Scientist: How does this 79-residue minibinder sit on its target, an integrating conjugative element protein from Gammaproteobacteria?

Target: MPLHRSPPAWWPRPLAVGLLLVLLTGASQAETWVITDQAHPVTATGSSRVLLLDAQQHLEEQLTDALPKDPQQAQVAFQQLLQSPEGRRLQAELVKAQQDVTDAWSLGVEKIPAVVVDRQYVVYGEPDVPRALELIAKARRTR

Starting design: MKKKKQKKLQVEFVAIIALRLMKRHGGGTVPESVEIKLRRLADRALEEIEDSDDDDADEELQEFVDDFWDIFLDYLKDN

Predicted complex (target, then binder):
Amino acid sequence: MPLHRSPPAWWPRPLAVGLLLVLLTGASQAETWVITDQAHPVTATGSSRVLLLDAQQHLEEQLTDALPKDPQQAQVAFQQLLQSPEGRRLQAELVKAQQDVTDAWSLGVEKIPAVVVDRQYVVYGEPDVPRALELIAKARRTR
Amino acid sequence: MKKKKQKKLQVEFVAIIALRLMKRHGGGTVPESVEIKLRRLADRALEEIEDSDDDDADEELQEFVDDFWDIFLDYLKDN
Repeated sequence: MPLHRSPPAWWPRPLAVGLLLVLLTGASQAETWVITDQAHPVTATGSSRVLLLDAQQHLEEQLTDALPKDPQQAQVAFQQLLQSPEGRRLQAELVKAQQDVTDAWSLGVEKIPAVVVDRQYVVYGEPDVPRALELIAKARRTR
Repeated sequence: MKKKKQKKLQVEFVAIIALRLMKRHGGGTVPESVEIKLRRLADRALEEIEDSDDDDADEELQEFVDDFWDIFLDYLKDN
């Protein structure tokens, strides 16, 4: 028989916004991050920083599919690509993808899509960014 | 500083793509022992690049690239 813990009286409604105070930041301007992947599209991101957790996998798949099937030809083609302007762009994409995963882990994001304001306030499961921002703003006013 | 970081990114990118190409060639799998050996080679190269000056780092990168692809191609001959 499994042990059950009753939720506390403040236990959120099943659809409640998950507000989590993760980090104190020195930023004076609101900073919005949208953390998701291709399977969970979000809309109206505006000027938000978008962190796509599957961006590296997508990059690898697209590149591998575009390379010749013969392994020796693929090796030569890839090495030539790395020395090109396109190769420099792909390396920058790799850096961004890796940093985005690290930043999402740093915040302790538990689900996607997630909209995060000032690295402190999180809404999960709301793919419309303006709506998520409204929910966060409402929650901040009631504290 | 930035030059070493760029070279370390190239080590990572080569290792990532070469392993994916091996998996593509081998029907989606690579023996774990081969994958571990290649990852250890990449890790050693990252350490050597970090510990060297800029000129030595270029040489370390080129040695890694040559060694990694030689192992990659030798594995594919057998599979």

Colleague: Its first helix lies across a helical face that includes target E60, L63, F78 and L94, while its third meets the stretch from target P71 to F78. The structures and binding outcomes here all come from computation, not measurement.

Scientist: The first trial is I16->L + I17->Y. Both isoleucines touch target E60; I16 also meets L94, and I17 meets L63 and F78. Is predicted binding weaker or stronger?

Colleague: Far weaker, with no reliable placement of the binder. Tyrosine may be too bulky there, but either change could be responsible.

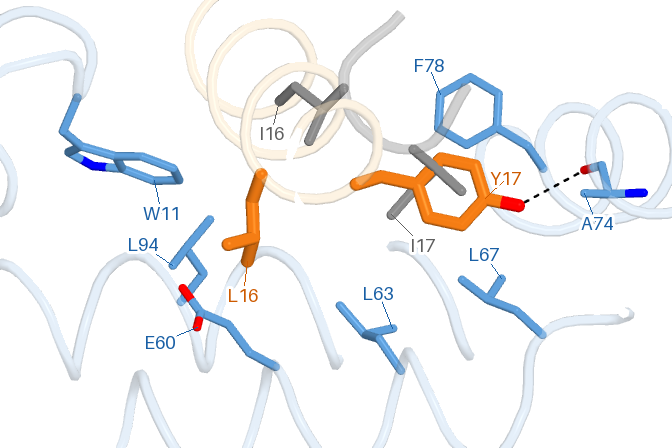
I16->L + I17->Y near target E60, L63, F78 and L94, with old side chains gray, new ones orange and target residues blue. Only one of the repeated predictions is pictured each time, with dashes for its possible hydrogen bonds; the text goes by what most predictions agree on, which may be fewer bonds.

Scientist: F13->L replaces a ring touching target L59, L63, F78, L82, L90, Q91 and L94. Tighter or looser?

Colleague: Tighter, as modelled, so it becomes the incumbent. Leucine keeps only target L94, and binder R24 stops packing against target T64. Lost contacts don't explain a gain; perhaps the smaller side chain lets the helix settle more comfortably.

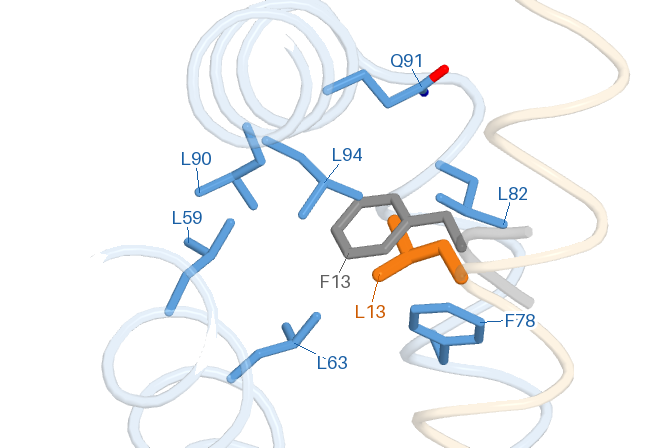
F13->L among target L63, F78, L82 and L94.

Scientist: D67->E alters a third-helix residue with no lasting target contact. Is that an improvement?

Colleague: No, predicted binding is neither better nor worse. Glutamate keeps the charge and also makes no steady contact.

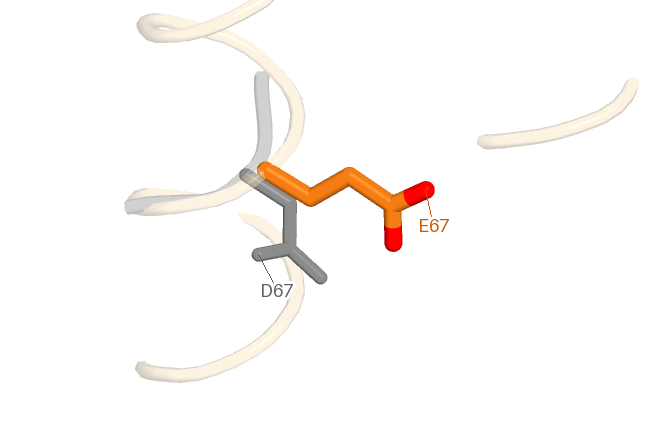
D67->E, with no target residue close enough to draw.

Scientist: V14 rests against target F78. What is the effect of V14->L?

Colleague: Very unfavourable in the prediction. Leucine still touches target F78 and gains no partner, so its extra length may simply crowd the interface.

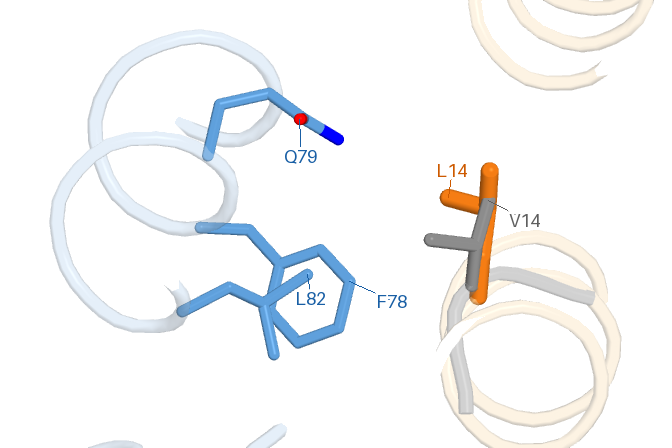
V14->L beside target F78, Q79 and L82.

Scientist: In L9->E + V65->L, the old leucine touches target Q91 and L94, and the valine grazes Q79. Weaker than the incumbent, or stronger?

Colleague: Weaker, the model suggests. E9 touches target V95 instead, and L65 still only grazes Q79. A charge beside hydrophobic residues could be costly, though the changes aren't separated.

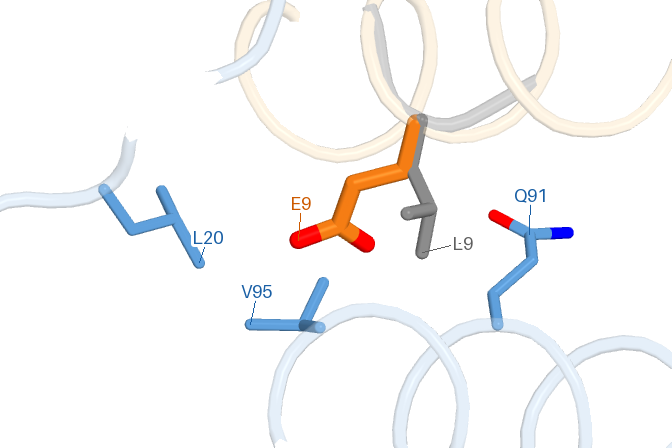
L9->E near target Q91 and V95, with the old binder overlaid on the new pose.

Scientist: L9->I + L13->F replaces two leucines touching target L94, the first also touching Q91. Tighter or looser?

Colleague: Predicted to be much looser. I9 meets target Q91 and V95, and F13 recovers most of its original partners. That fits the earlier preference for leucine at 13, although isoleucine may contribute. More contacts need not mean a better fit.

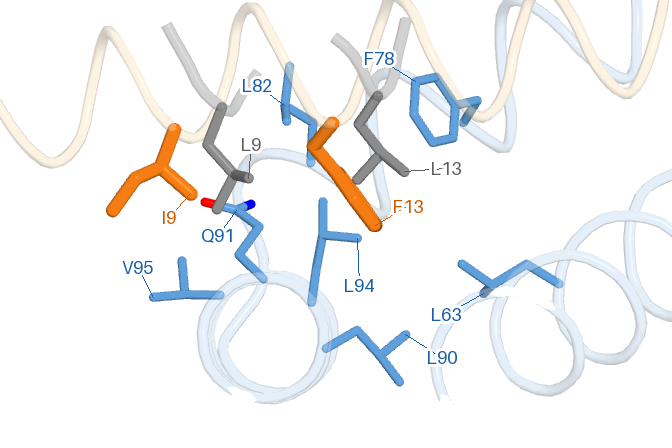
L9->I + L13->F among target F78, L82, Q91, L94 and V95.

Scientist: I16 leans on target E60. Does I16->V improve things?

Colleague: No, computed binding is about the same. Valine keeps that contact, so the extra methyl group seems dispensable.

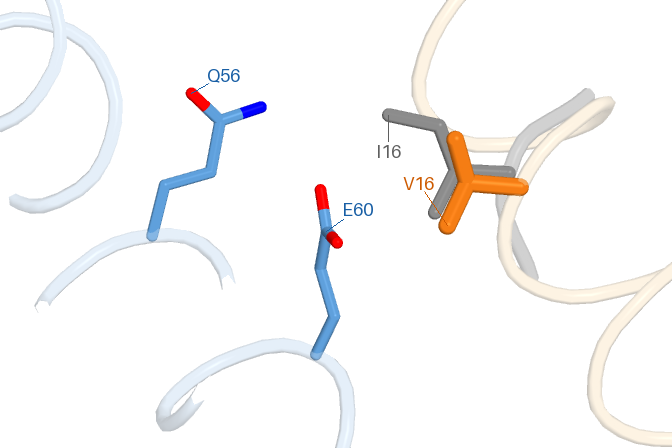
I16->V beside target Q56 and E60.

Scientist: What does Q6->Y + R20->F do? Q6 brushes target R88 and Q91; R20 touches T64 and forms a salt bridge with E60.

Colleague: Predicted binding suffers badly. The binder shifts, with Y6 against target Q91, A92 and V95, and F20 against T64. The salt bridge disappears, as does binder R24's hydrogen bond to target T64's backbone. Those losses may matter, but neither change is isolated.

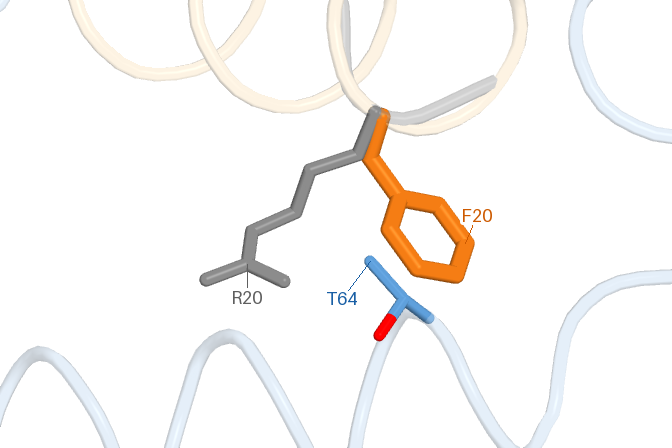
R20->F beside target T64, with the old binder overlaid on the new pose.

Scientist: R20->A + H25->E replaces the same arginine and a histidine that skims target P71. Weaker or stronger?

Colleague: Far weaker, by prediction. A20 touches target E60 without pairing charges, and E25 finds no steady partner. The binder moves, and its R24 loses hydrogen bonds to the backbone of target L67 and P68. The missing bridge is again a suspect, though E25 could share the blame.

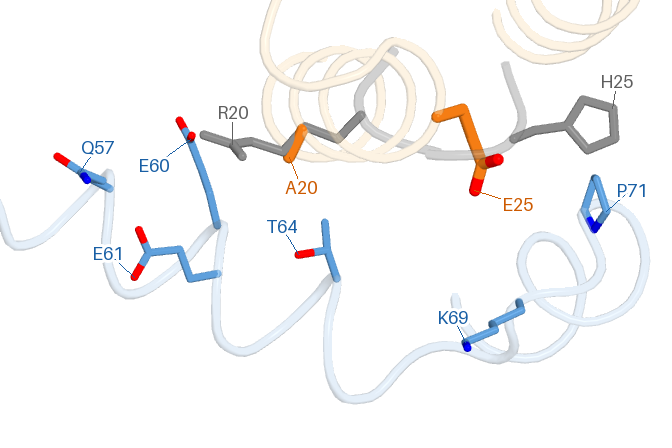
R20->A + H25->E near target E60, T64, K69 and P71.

Scientist: For Q10->D + V65->F, the glutamine rests on target Q91 and the valine hardly reaches Q79. Tighter or looser?

Colleague: Tighter in the model, making this the new incumbent, with L13 retained. D10 hydrogen-bonds to target Q91, and F65 lies against Q79. Binder Q6 also gains packing and a backbone hydrogen bond with target Q91. A carboxylate suits glutamine's amide and a large ring can span a gap, so either or both could help.

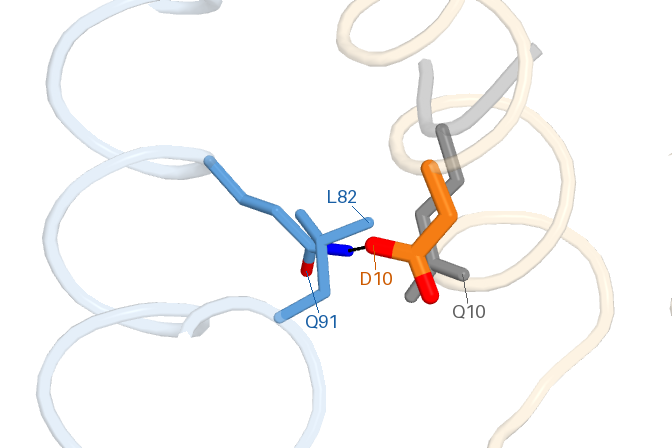
Q10->D beside target L82 and Q91.

Scientist: W69 covers target Q75, F78 and Q79. Is W69->F an improvement?

Colleague: No, a large predicted regression, with no dependable pose. The smaller ring probably cannot cover that patch as tryptophan does.

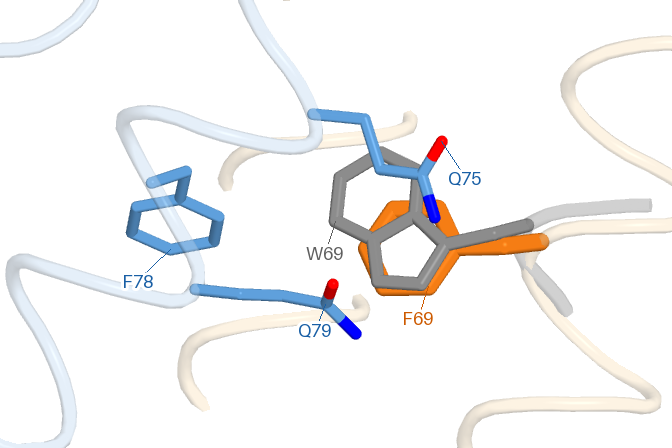
W69->F near target Q75, F78 and Q79.

Scientist: I17 sits against target E60, L63 and F78. What is the effect of I17->G?

Colleague: Unfavourable, as computed. Glycine only skims target L63, T64 and F78, and binder L13 loses target L94. Removing the side chain probably leaves a hydrophobic gap, and glycine also tends to destabilise helices.

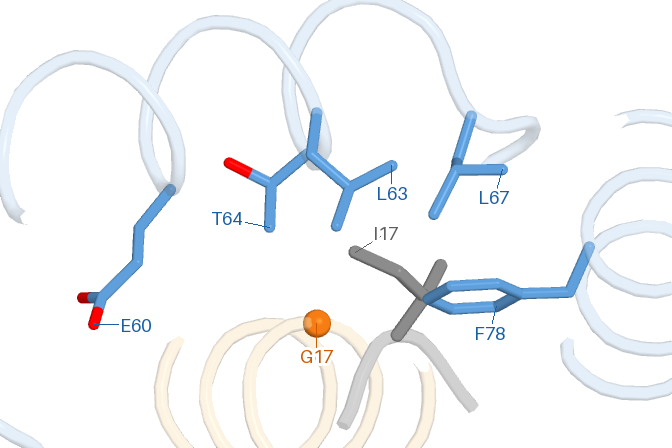
I17->G among target E60, L63, T64 and F78.

Scientist: D10->P replaces the aspartate bonded to target Q91. Weaker or stronger?

Colleague: Much weaker is the prediction. Proline scarcely reaches target Q91, and binder Q6 and L9 lose their contacts with it too. Proline cannot make aspartate's hydrogen bond and may distort the helix.

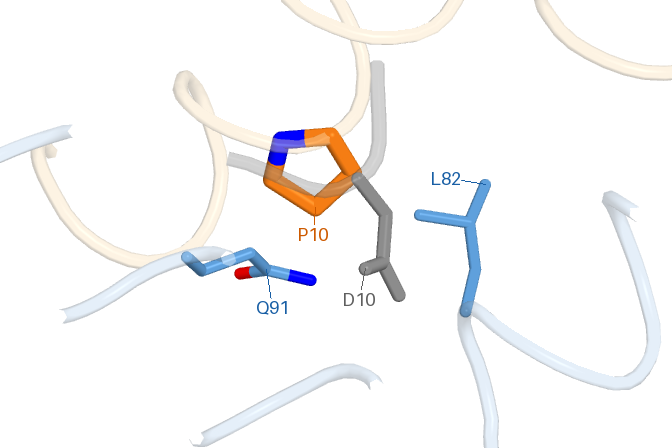
D10->P beside target L82 and Q91.

Scientist: R20->L changes only the arginine paired with target E60. Tighter or looser?

Colleague: Far looser, as modelled. Leucine still touches target E60 but offers no positive charge. New contacts elsewhere, including binder W69's hydrogen bond to target Q79, evidently don't compensate. This points more directly to the salt bridge.

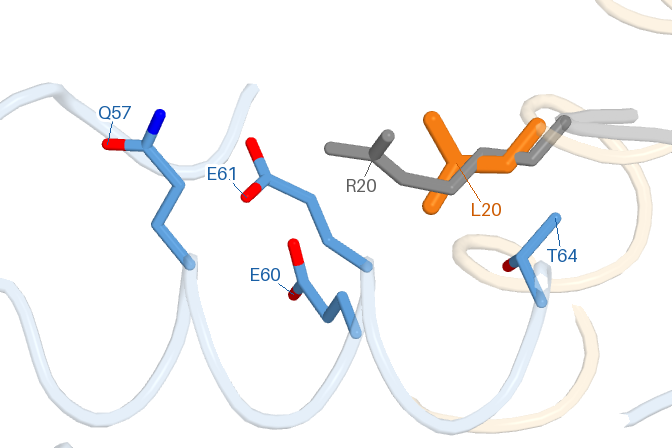
R20->L near target Q57, E60, E61 and T64.

Scientist: In L61->F + W69->F, the leucine has no steady target partner, while the tryptophan covers target Q75, F78 and Q79. Any improvement?

Colleague: No, predicted binding falls sharply. F61 reaches target L82, but F69 keeps only Q75 and F78, and binder K7 approaches the similarly charged target R88. The lone W69->F trial suggests that losing tryptophan could suffice.

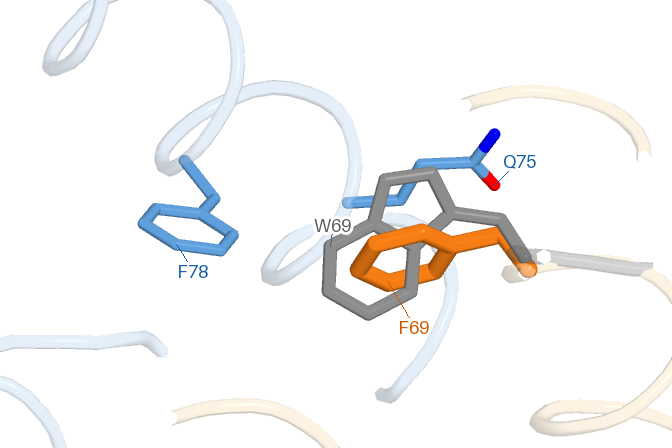
W69->F near target Q75 and F78, with the old binder overlaid on the new pose.

Scientist: T29 lies in a loop without steady target contact. What does T29->I do?

Colleague: Its predicted effect is neutral. Isoleucine also finds no partner, so the added hydrophobic surface apparently goes unused.

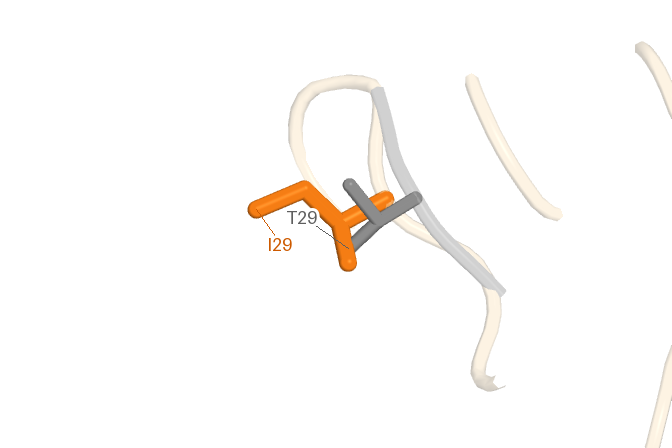
T29->I, with no target residue close enough to draw.

Scientist: W69->R puts a charged chain where the ring meets target Q75, F78 and Q79. Weaker or stronger?

Colleague: Much weaker in the prediction, and the binder has no convincing placement. Arginine is long, but probably a poor substitute for a broad aromatic face against target F78.

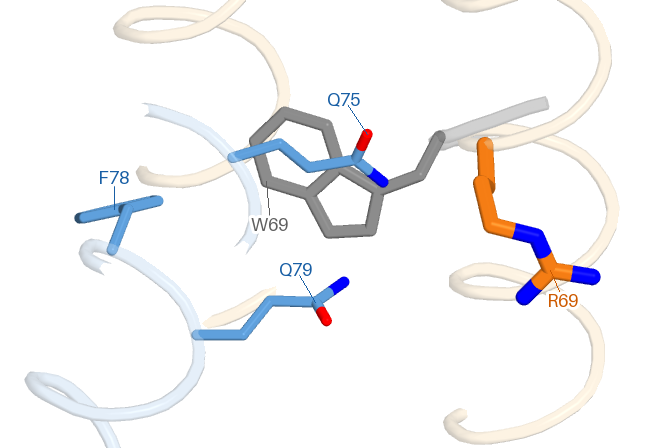
W69->R near target Q75, F78 and Q79.

Scientist: D67->E comes up again on the current incumbent, where D67 still has no regular target partner. Tighter or looser?

Colleague: Neither, really, according to the model. Glutamate again stays out of the interface, which probably explains the indifference.

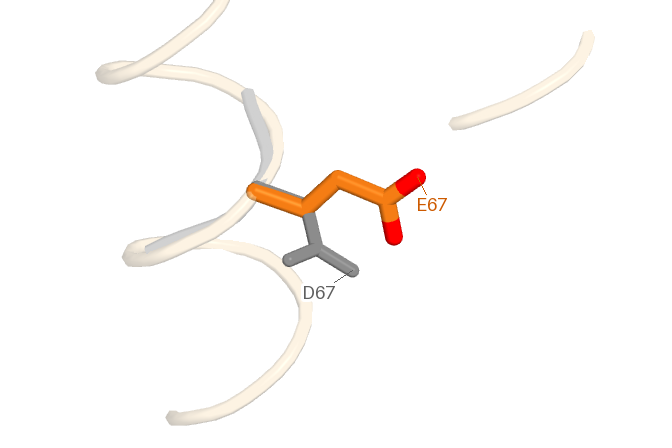
D67->E, with no target residue near enough to show.

Scientist: R20->E reverses the charge paired with target E60. Is that an improvement?

Colleague: No, a predicted regression. E20 touches target T64 but sits near the negative E60, where repulsion is likely. Binder R24 trades its bond to target T64's backbone for a salt bridge with D65. That might soften the loss, but the contacts don't settle why glutamate costs less than leucine.

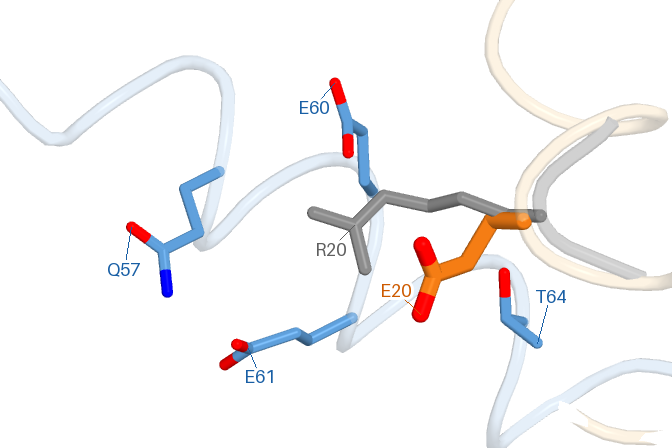
R20->E near target Q57, E60, E61 and T64.

Scientist: Which design is best overall?

Colleague: The one carrying F13->L and Q10->D + V65->F. It is predicted to bind far better than the start, with a confidently modelled interface.

Final design: MKKKKQKKLDVELVAIIALRLMKRHGGGTVPESVEIKLRRLADRALEEIEDSDDDDADEELQEFFDDFWDIFLDYLKDN

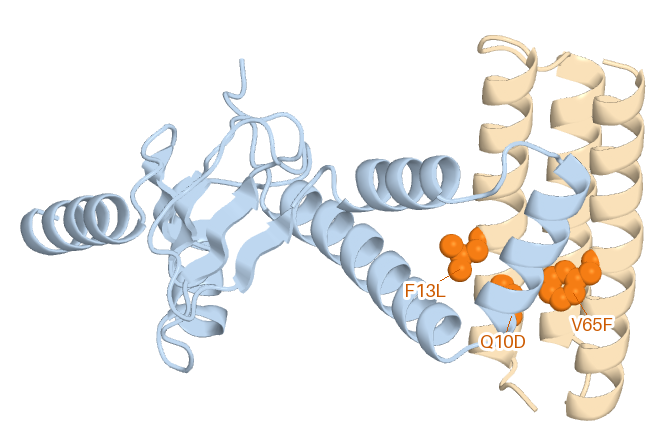
The final complex, with the target pale blue, the binder pale orange and side chains that differ from the start as orange spheres.

Scientist: So what does this target want from a binder?

Colleague: The predictions favour closely fitted aliphatic side chains on the first helix: leucine at 13 against target L82 and L94, valine at 14 against F78, and isoleucine at 17 against L63 and F78. They also favour arginine at 20 to pair with target E60, and tryptophan at 69 across Q75, F78 and Q79. Aspartate at 10, bonding to target Q91, and phenylalanine at 65, covering Q79, are supported as a pair. Binder L21, R24, F72, L73 and L76 add contacts but are untested, while positions 16, 29 and 67 tolerate the single changes tried.

The predictions argue against phenylalanine at 13, leucine at 14, glycine at 17 and proline at 10, and against giving up the positive charge at 20 or the large ring at 69.